Binder mutations against a putative thioesterase

The target is the Thioesterase putative domain-containing protein from an endosymbiont of Galathealinum brachiosum.

Target sequence: MLSAHELQQVLHNEIPLTQTIGIQVTECSPQRIELTAPLEPNINHKCTAFGGSLYSVAVLCGWSYVYQQMKLNQLTGHIVIQSSEVNYLQPVDGDIRAICEAENSPELKRFSKIYRRKGRARIHLQVKILFNNRVAVDFNGQYVVHC

Starting minibinder sequence: SEKEKIEAVIQVLRMLKHQAMQKLKAAGGKSEELKKLIEGIKALKAKLQDNIDKLTYKEAKKMLFKVVPSLTEEEFEELYKEAEEMLKY

This is the structural model for those sequences.
């Protein structure tokens, strides 16, 4: 099982920009990934969170979830985002906190089976960025894993 | 409205925090005075956000000058006007 610290090292080593964004992995379990990033290096002209950084933390939260699922199933491969939709619902006036939860969905259950057979699989994930206990960003991504 | 005015004060606090963070970076992170200023600004911003319906503009402005005593009235007015423009969009 991959620890939060181990996943953080993977992110920083594989995707060096995550160090500049300041991404921390605060939770890494089979059901839930939580990423954080500090506000200051990620501000826009109004000194709230820059939309590009919000997108980056959200997409990487989903990426990390797929990575964890692959490790749990003893699989290797390349994870890429194929398509996504993002809705910016309110400003984020503090540190960025992104959460990806996916419970026993049909897509999740089929993911490792399809990947083992075909060397390629897709999974759709929802990520939420929270601020003041409200959803500030609603992210939906389709991830592809291939050999 | 009073709520709109306090939102502009909060925006001034965001701008002041950013300025202080840039000064701290230029000082190599080695200014306890700037660190204390930044923490004071963060705390006041959170307090104004949590109490926006319970405070007046006059109270919020007074609290700002207590946290940032080096700020002149003229500097505040310039930042406040800019903050109001930012909040229109």

Every structure here, like every gain, loss or lack of change in binding, is computed rather than measured.

1. Q: The starting binder, the first baseline, has no reliable placement on the target, so the contacts of its Met86 in helix 4 are unknown. Is p.Met86Glu predicted to make it stickier?
A: No, less sticky. The variant cannot be placed reliably either, so no contact explains the loss. The baseline stays.

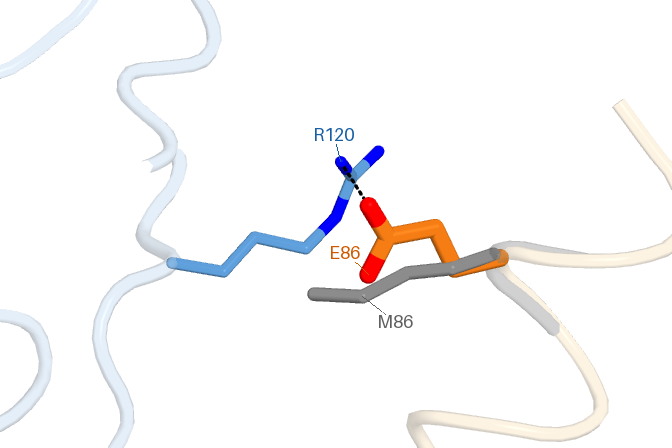
Close-up of p.Met86Glu with the old binder laid onto the new pose, showing the old side chain in gray, the new one in orange and target Arg120 in blue. Dashes in these pictures mark polar contacts in a single prediction; the description keeps to bonds found in a majority of the models.

2. Q: Binder Ile10, Gln11 and Arg14 lie in helix 1 and Tyr89 ends the chain, all without known contacts. Is the binder predicted to be worse than the baseline after p.Ile10Asn/p.Gln11Asn/p.Arg14Glu/p.Tyr89His?
A: Yes, it is expected to bind worse. Its position remains uncertain, and no single mutation can be blamed. None is kept.

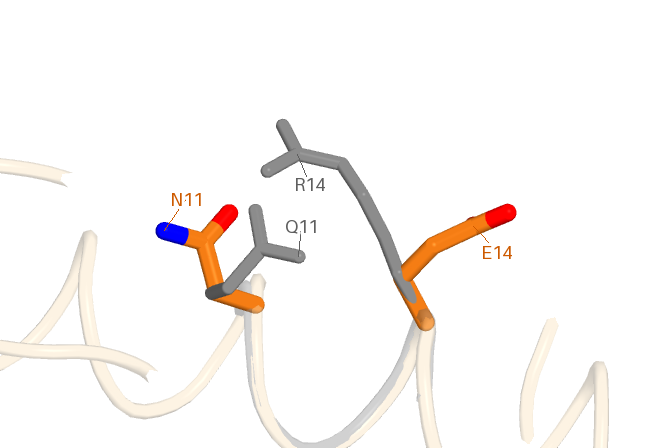
Close-up of p.Arg14Glu and p.Gln11Asn, with the old binder laid onto the new pose.

3. Q: Binder Met21, in helix 1, likewise has no known partner. Is the p.Met21Tyr variant predicted to be a stronger binder?
A: Yes, stronger. The binder now takes a well-defined position, with its Tyr21 against target Glu40. The broad, rigid ring may give the glutamate's carbon chain a better surface to rest on than flexible methionine does. This design becomes the baseline.

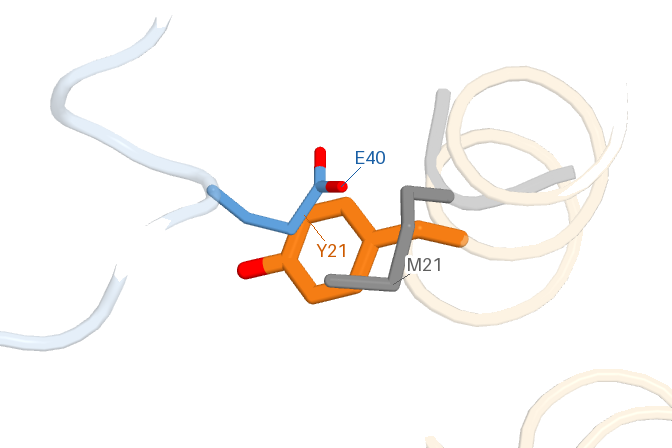
Close-up of p.Met21Tyr with target Glu40.

4. Q: Binder Gln11 hydrogen-bonds to the backbone of target Lys46, a residue that binder Tyr89 grazes. Binder Tyr21 rests on target Glu40, and binder Gln49, in helix 2, hydrogen-bonds to target Asp93. Is the p.Gln11Glu/p.Tyr21Val/p.Gln49Met/p.Tyr89Lys variant predicted to bind less well than the baseline?
A: Yes, far less well, and it has no dependable placement. Losing the ring and the hydrogen-bonding amides could each contribute, but their effects cannot be separated. The baseline stays.

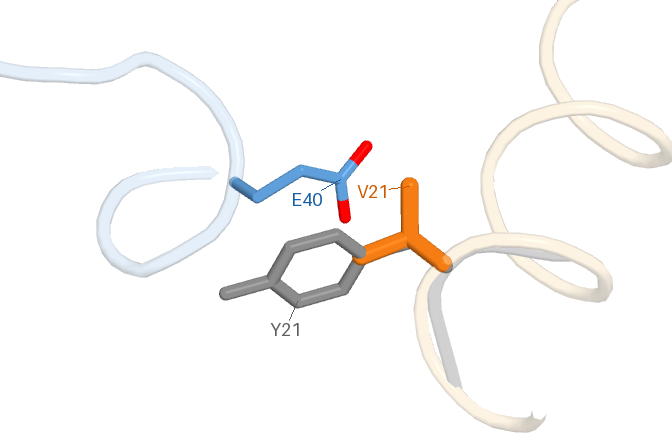
Close-up of p.Tyr21Val with target Glu40, the variant laid onto the earlier design's pose.

5. Q: Binder Lys45, in helix 2, lies against target Asp93, forming a salt bridge with it and a hydrogen bond to its backbone. Binder Lys58, in helix 3, has no lasting target contact. What verdict describes the predicted binding consequence of p.Lys45Ala/p.Lys58Glu?
A: Decline. The binder's position becomes uncertain. Alanine may be too short to reach target Asp93, though the charge reversal at binder position 58 could also matter. Neither mutation is kept.

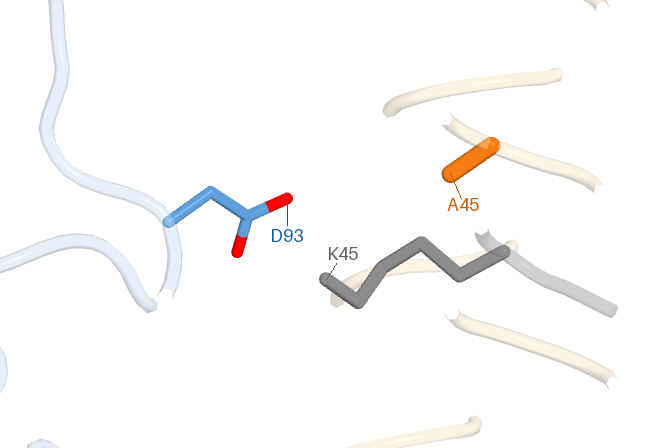
Close-up of p.Lys45Ala with target Asp93.

6. Q: Binder Arg14 lies against target Cys47, Thr48 and Asp93, forming a salt bridge with the last. Binder Tyr21, Gln49 and Tyr89 meet target Glu40, Asp93 and, faintly, Lys46, respectively. With p.Arg14Pro/p.Tyr21Phe/p.Gln49Trp/p.Tyr89His, is predicted binding tightened or loosened?
A: Greatly loosened, by the look of it, and no clear arrangement emerges. Proline cannot form the salt bridge and may distort helix 1, but the other mutations could share the blame. The baseline stays.

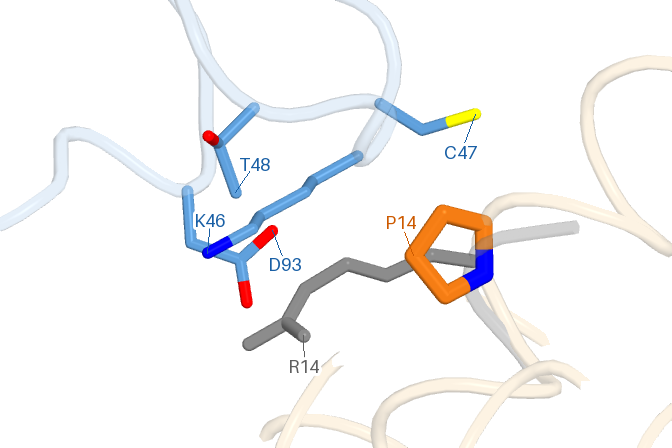
Close-up of p.Arg14Pro with target Lys46, Cys47, Thr48 and Asp93, the variant laid onto the earlier design's pose.

7. Q: Binder Lys45 engages both the side chain and the backbone of target Asp93. Is p.Lys45Glu alone predicted to make the binder stickier?
A: No, much less sticky, and the variant cannot be placed with confidence. The likely reason is repulsion, since glutamate puts a negative charge beside the negative aspartate. The mutation is dropped.

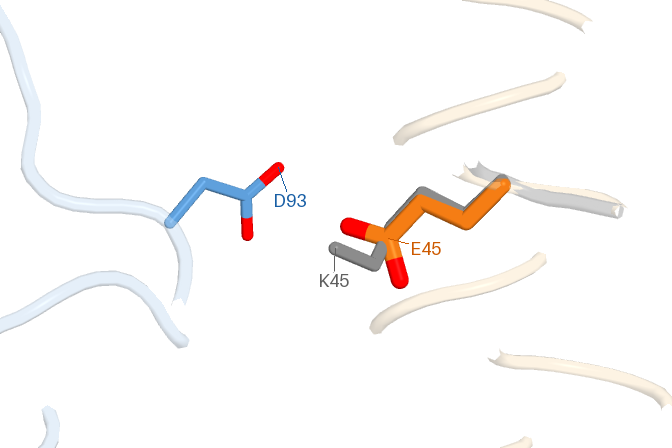
Close-up of p.Lys45Glu with target Asp93, the variant laid onto the earlier design's pose.

8. Q: The ring of binder Tyr21 leans on target Glu40. Is the binder predicted to be worse than the baseline after p.Tyr21His?
A: No, it is expected to bind about the same. Binder His21 leans on the same glutamate, which suggests that a flat ring matters more here than tyrosine's hydroxyl group. The baseline keeps tyrosine.

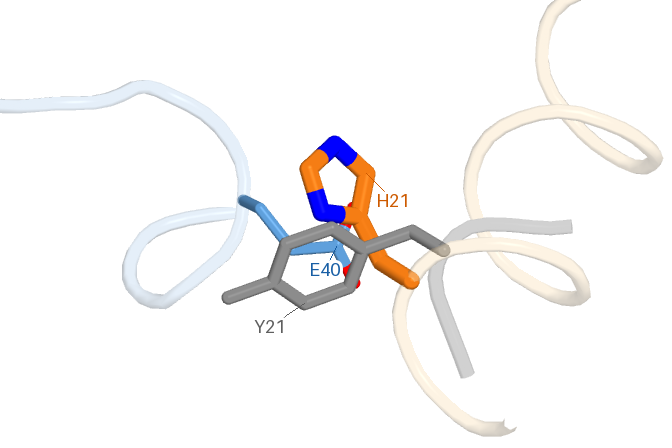
Close-up of p.Tyr21His with target Glu40.

9. Q: Binder Gln11 reaches from helix 1 to hydrogen-bond with the backbone of target Lys46. Is the p.Gln11Asp variant predicted to be a stronger binder?
A: No, a far weaker one, with no trustworthy position on the target. Aspartate is shorter than glutamine and lacks its hydrogen-bond donor, so the backbone link is probably lost. Its charge may also suit this acidic site poorly. Glutamine stays.

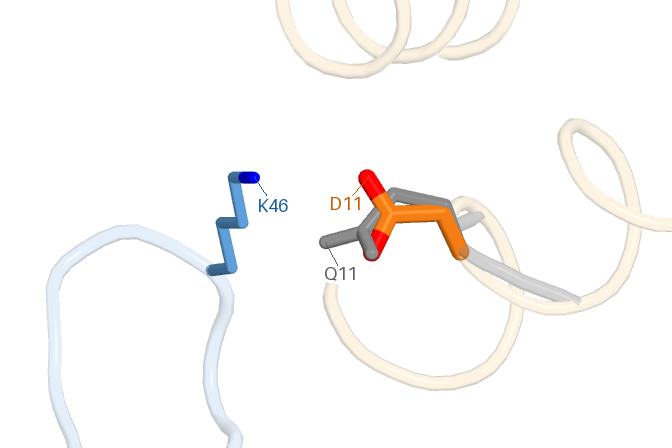
Close-up of p.Gln11Asp with target Lys46, the variant laid onto the earlier design's pose.

10. Q: Binder Lys45 and Gln49 both bond to target Asp93. Binder Glu84, in helix 4, has no persistent contact, and binder Tyr89 brushes target Lys46. Is the p.Lys45Ile/p.Gln49Arg/p.Glu84Lys/p.Tyr89Asp variant predicted to bind less well than the baseline?
A: No, it is predicted to bind better. Binder Ile45, Arg49 and Asp89 only graze target Asp93, Asn132 and Lys46, respectively, and binder Lys84 finds no regular partner. Elsewhere, binder Lys17 gains a hydrogen bond to the backbone of target Asp93, while binder Arg14 stops resting on target Cys47. These shifts do not clearly explain the gain, but the salt bridge from binder position 45 is evidently dispensable in this combination. All four mutations enter the baseline.

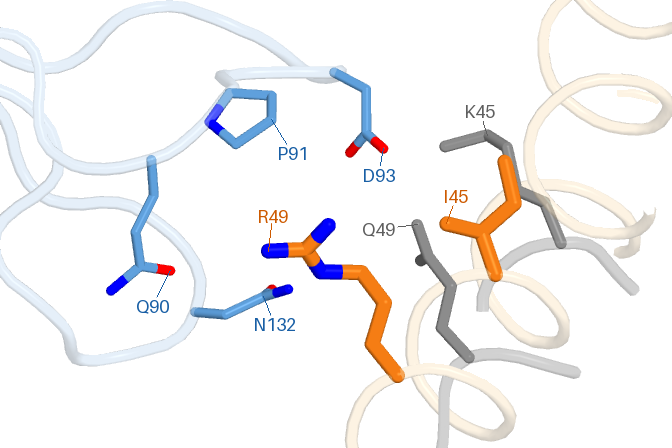
Close-up of p.Lys45Ile and p.Gln49Arg with target Gln90, Pro91, Asp93 and Asn132.

11. Q: Binder Arg14 now lies against target Thr48 and Asp93, keeping its salt bridge to the aspartate. What verdict describes the predicted binding consequence of p.Arg14Trp?
A: Decline. The computed loss is large, and the binder's placement becomes unreliable. Tryptophan has no charge to pair with target Asp93, and its bulk may fit poorly between the target's loops. Arginine stays.

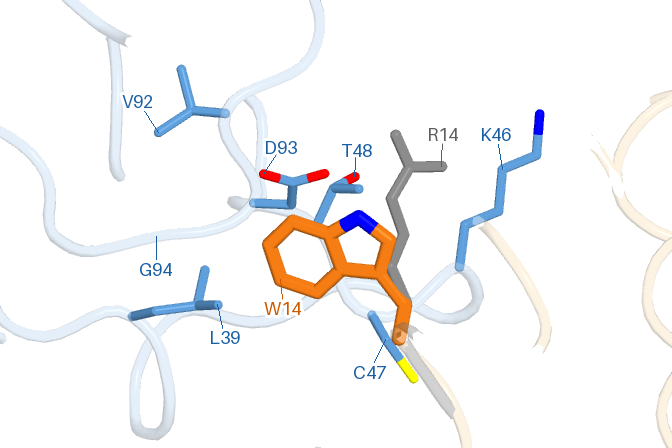
Close-up of p.Arg14Trp with target residues including Cys47, Thr48 and Asp93, the variant laid onto the earlier design's pose.

12. Q: Binder Gln11 and the backbone of binder Met86 hydrogen-bond to target Lys46. Binder Tyr21 rests on target Glu40, and binder Ile45 skims target Asp93. With p.Gln11Glu/p.Tyr21His/p.Ile45Trp/p.Met86Ala, is predicted binding tightened or loosened?
A: Sharply loosened, it seems, leaving no dependable contacts to inspect. The histidine is about neutral alone in design 8, so suspicion falls on the others. An acid at binder position 11 echoes design 9, and tryptophan may crowd the interface, but neither is isolated here. The baseline stays.

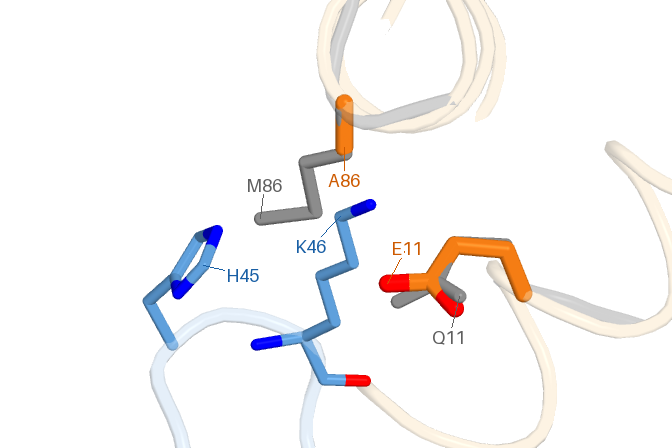
Close-up of p.Met86Ala and p.Gln11Glu with target His45 and Lys46, the variant laid onto the earlier design's pose.

13. Q: Binder Lys17, in helix 1, hydrogen-bonds to the backbone of target Asp93. Is p.Lys17Arg predicted to make the binder stickier?
A: Yes, much stickier. Binder Arg17 forms salt bridges with target Glu40 and Asp93 and hydrogen-bonds to the backbone of target Cys47. The charge is unchanged, so the gain probably comes from arginine's longer reach and broad guanidinium group, which can bond in several directions at once. Helix 2 also engages more closely: binder Ile45 settles against target Asp93, the backbone of binder Ala46 hydrogen-bonds to target Asn132, and binder Arg49 hydrogen-bonds to the backbone of target Pro91. This design becomes the baseline.

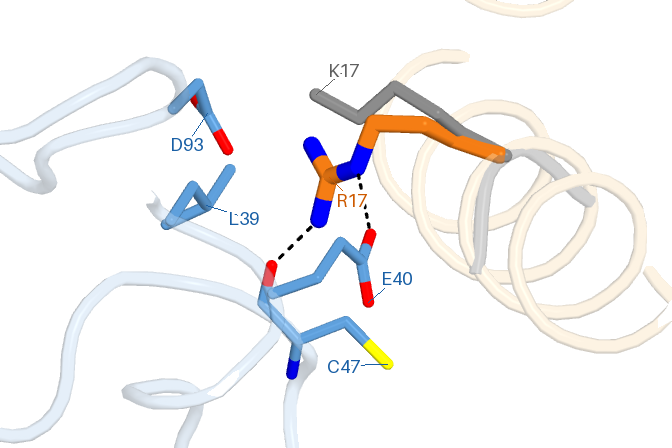
Close-up of p.Lys17Arg with target Leu39, Glu40, Cys47 and Asp93.

14. Q: Binder Arg17 links target Glu40, Cys47 and Asp93. Is the binder predicted to be worse than the baseline after p.Arg17Ala?
A: Yes, it is expected to bind worse. Binder Ala17 makes only glancing contact with target Glu40. A methyl group can supply neither the salt bridges nor the hydrogen bond, which probably accounts for the loss. Arginine stays.

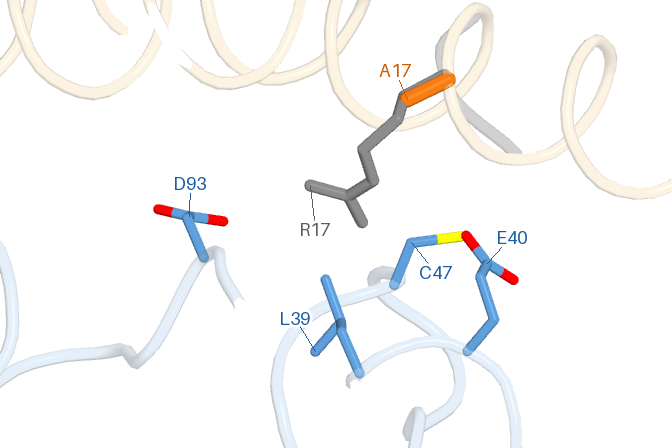
Close-up of p.Arg17Ala with target Leu39, Glu40, Cys47 and Asp93.

15. Q: Binder Asp50, in helix 2, forms a salt bridge with target Arg134, while binder Ile52, in the following loop, has no sustained target contact. Is the p.Asp50Asn/p.Ile52Glu variant predicted to be a stronger binder?
A: Yes, stronger. Binder Asn50 gives up the salt bridge and just brushes target Asn132, and binder Glu52 has no consistent partner. The contacts do not explain the gain, and neither mutation can be credited alone. Both enter the baseline.

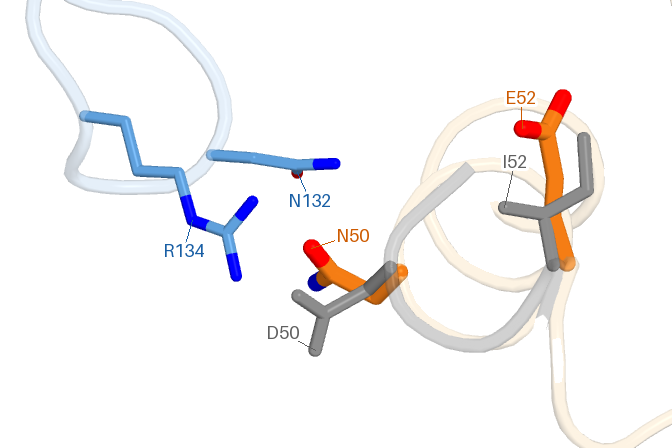
Close-up of p.Asp50Asn and p.Ile52Glu with target Asn132 and Arg134.

16. Q: Binder Arg14 still rests on target Thr48 and pairs with target Asp93. Is the p.Arg14His variant predicted to bind less well than the baseline?
A: Yes, far less well, and its position is no longer clear. Histidine is shorter and mostly uncharged at neutral pH, so, like tryptophan, it probably cannot replace the salt bridge. The baseline stays.

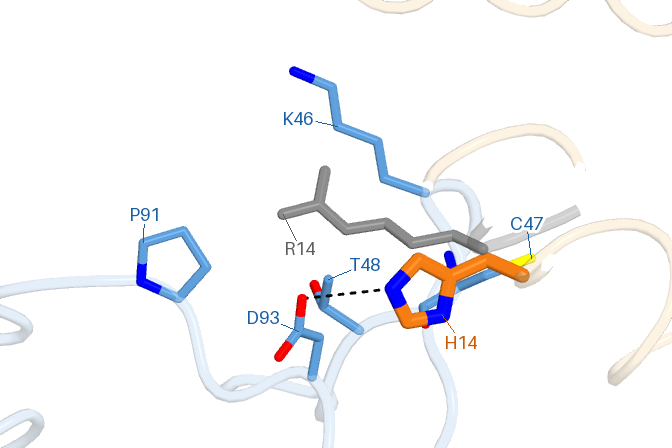
Close-up of p.Arg14His with target residues including Thr48, Pro91 and Asp93, the variant laid onto the earlier design's pose.

17. Q: In this baseline, binder Arg17 lies against target Leu39 as well as bonding to target Glu40, Cys47 and Asp93. What verdict describes the predicted binding consequence of p.Arg17Tyr?
A: Decline. The computed drop is steep, and no reliable complex emerges. Like alanine, tyrosine removes the positive charge between the target's acids, and its rigid ring may also crowd the space. The mutation is dropped.

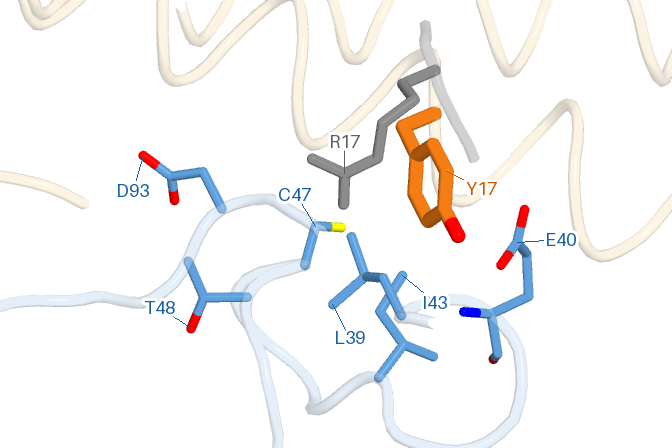
Close-up of p.Arg17Tyr with target residues including Leu39, Glu40, Cys47 and Asp93, the variant laid onto the earlier design's pose.

18. Q: Binder Ala27, in helix 1, makes no lasting contact with the target. With p.Ala27Ser, is predicted binding tightened or loosened?
A: Seemingly neither. Binder Ser27 also lacks a regular partner, so the added hydroxyl probably has little to act on. The baseline keeps alanine.

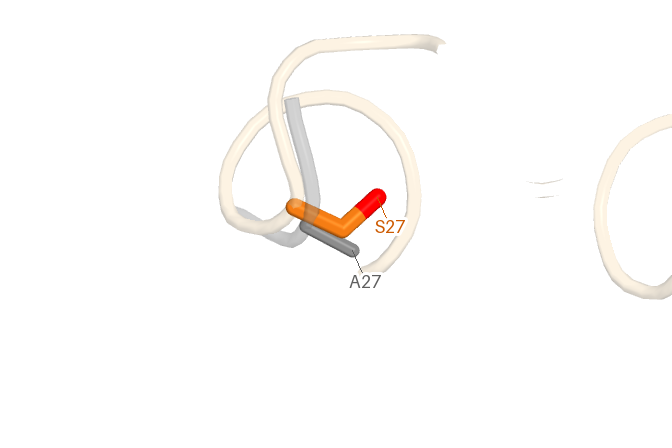
Close-up of p.Ala27Ser.

The best overall is design 15, which is predicted to bind far better than the start and has a confidently modelled interface. It carries p.Lys17Arg/p.Met21Tyr/p.Lys45Ile/p.Gln49Arg/p.Asp50Asn/p.Ile52Glu/p.Glu84Lys/p.Tyr89Asp.

Final sequence: SEKEKIEAVIQVLRMLRHQAYQKLKAAGGKSEELKKLIEGIKALIAKLRNNEDKLTYKEAKKMLFKVVPSLTEEEFEELYKEAKEMLKD

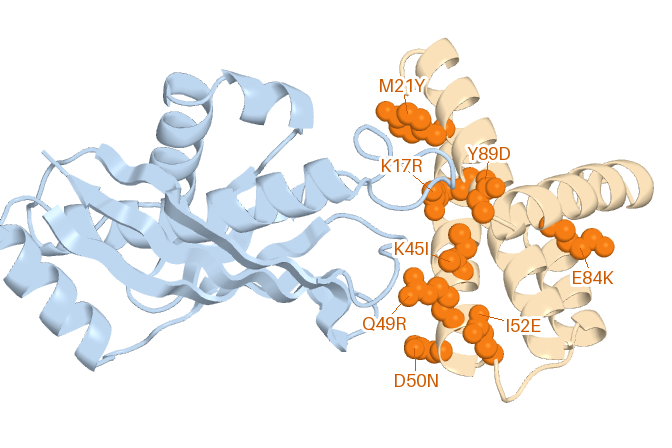
The whole final complex, with the target in pale blue, the binder in pale orange and the side chains that differ from the start as orange spheres.

The predictions favor a binder that brings long, positive side chains to the target loops bearing Glu40 and Asp93. On binder helix 1, Arg14 pairs with target Asp93, and Arg17 spans both acids, doing much better than lysine. Binder position 11 favors glutamine, which reaches the backbone of target Lys46, and position 21 favors a ring, tyrosine or histidine, against target Glu40. Binder His18, never varied, hydrogen-bonds to target Glu40 and rests on target Ile43 and Cys47.

On binder helix 2, Ile45 lies against target Asp93, and the Ala46 backbone bonds to target Asn132. Binder Arg49 forms a salt bridge with target Asp93, hydrogen-bonds to target Gln90 and the Pro91 backbone, and rests on target Pro91 and Phe131. The isoleucine and arginine arrive together with other mutations, so their individual worth is less certain.

The predictions argue against acids at binder positions 11 and 45, and against trading the arginines at binder positions 14 and 17 for rings or, at 17, for a side chain as short as alanine.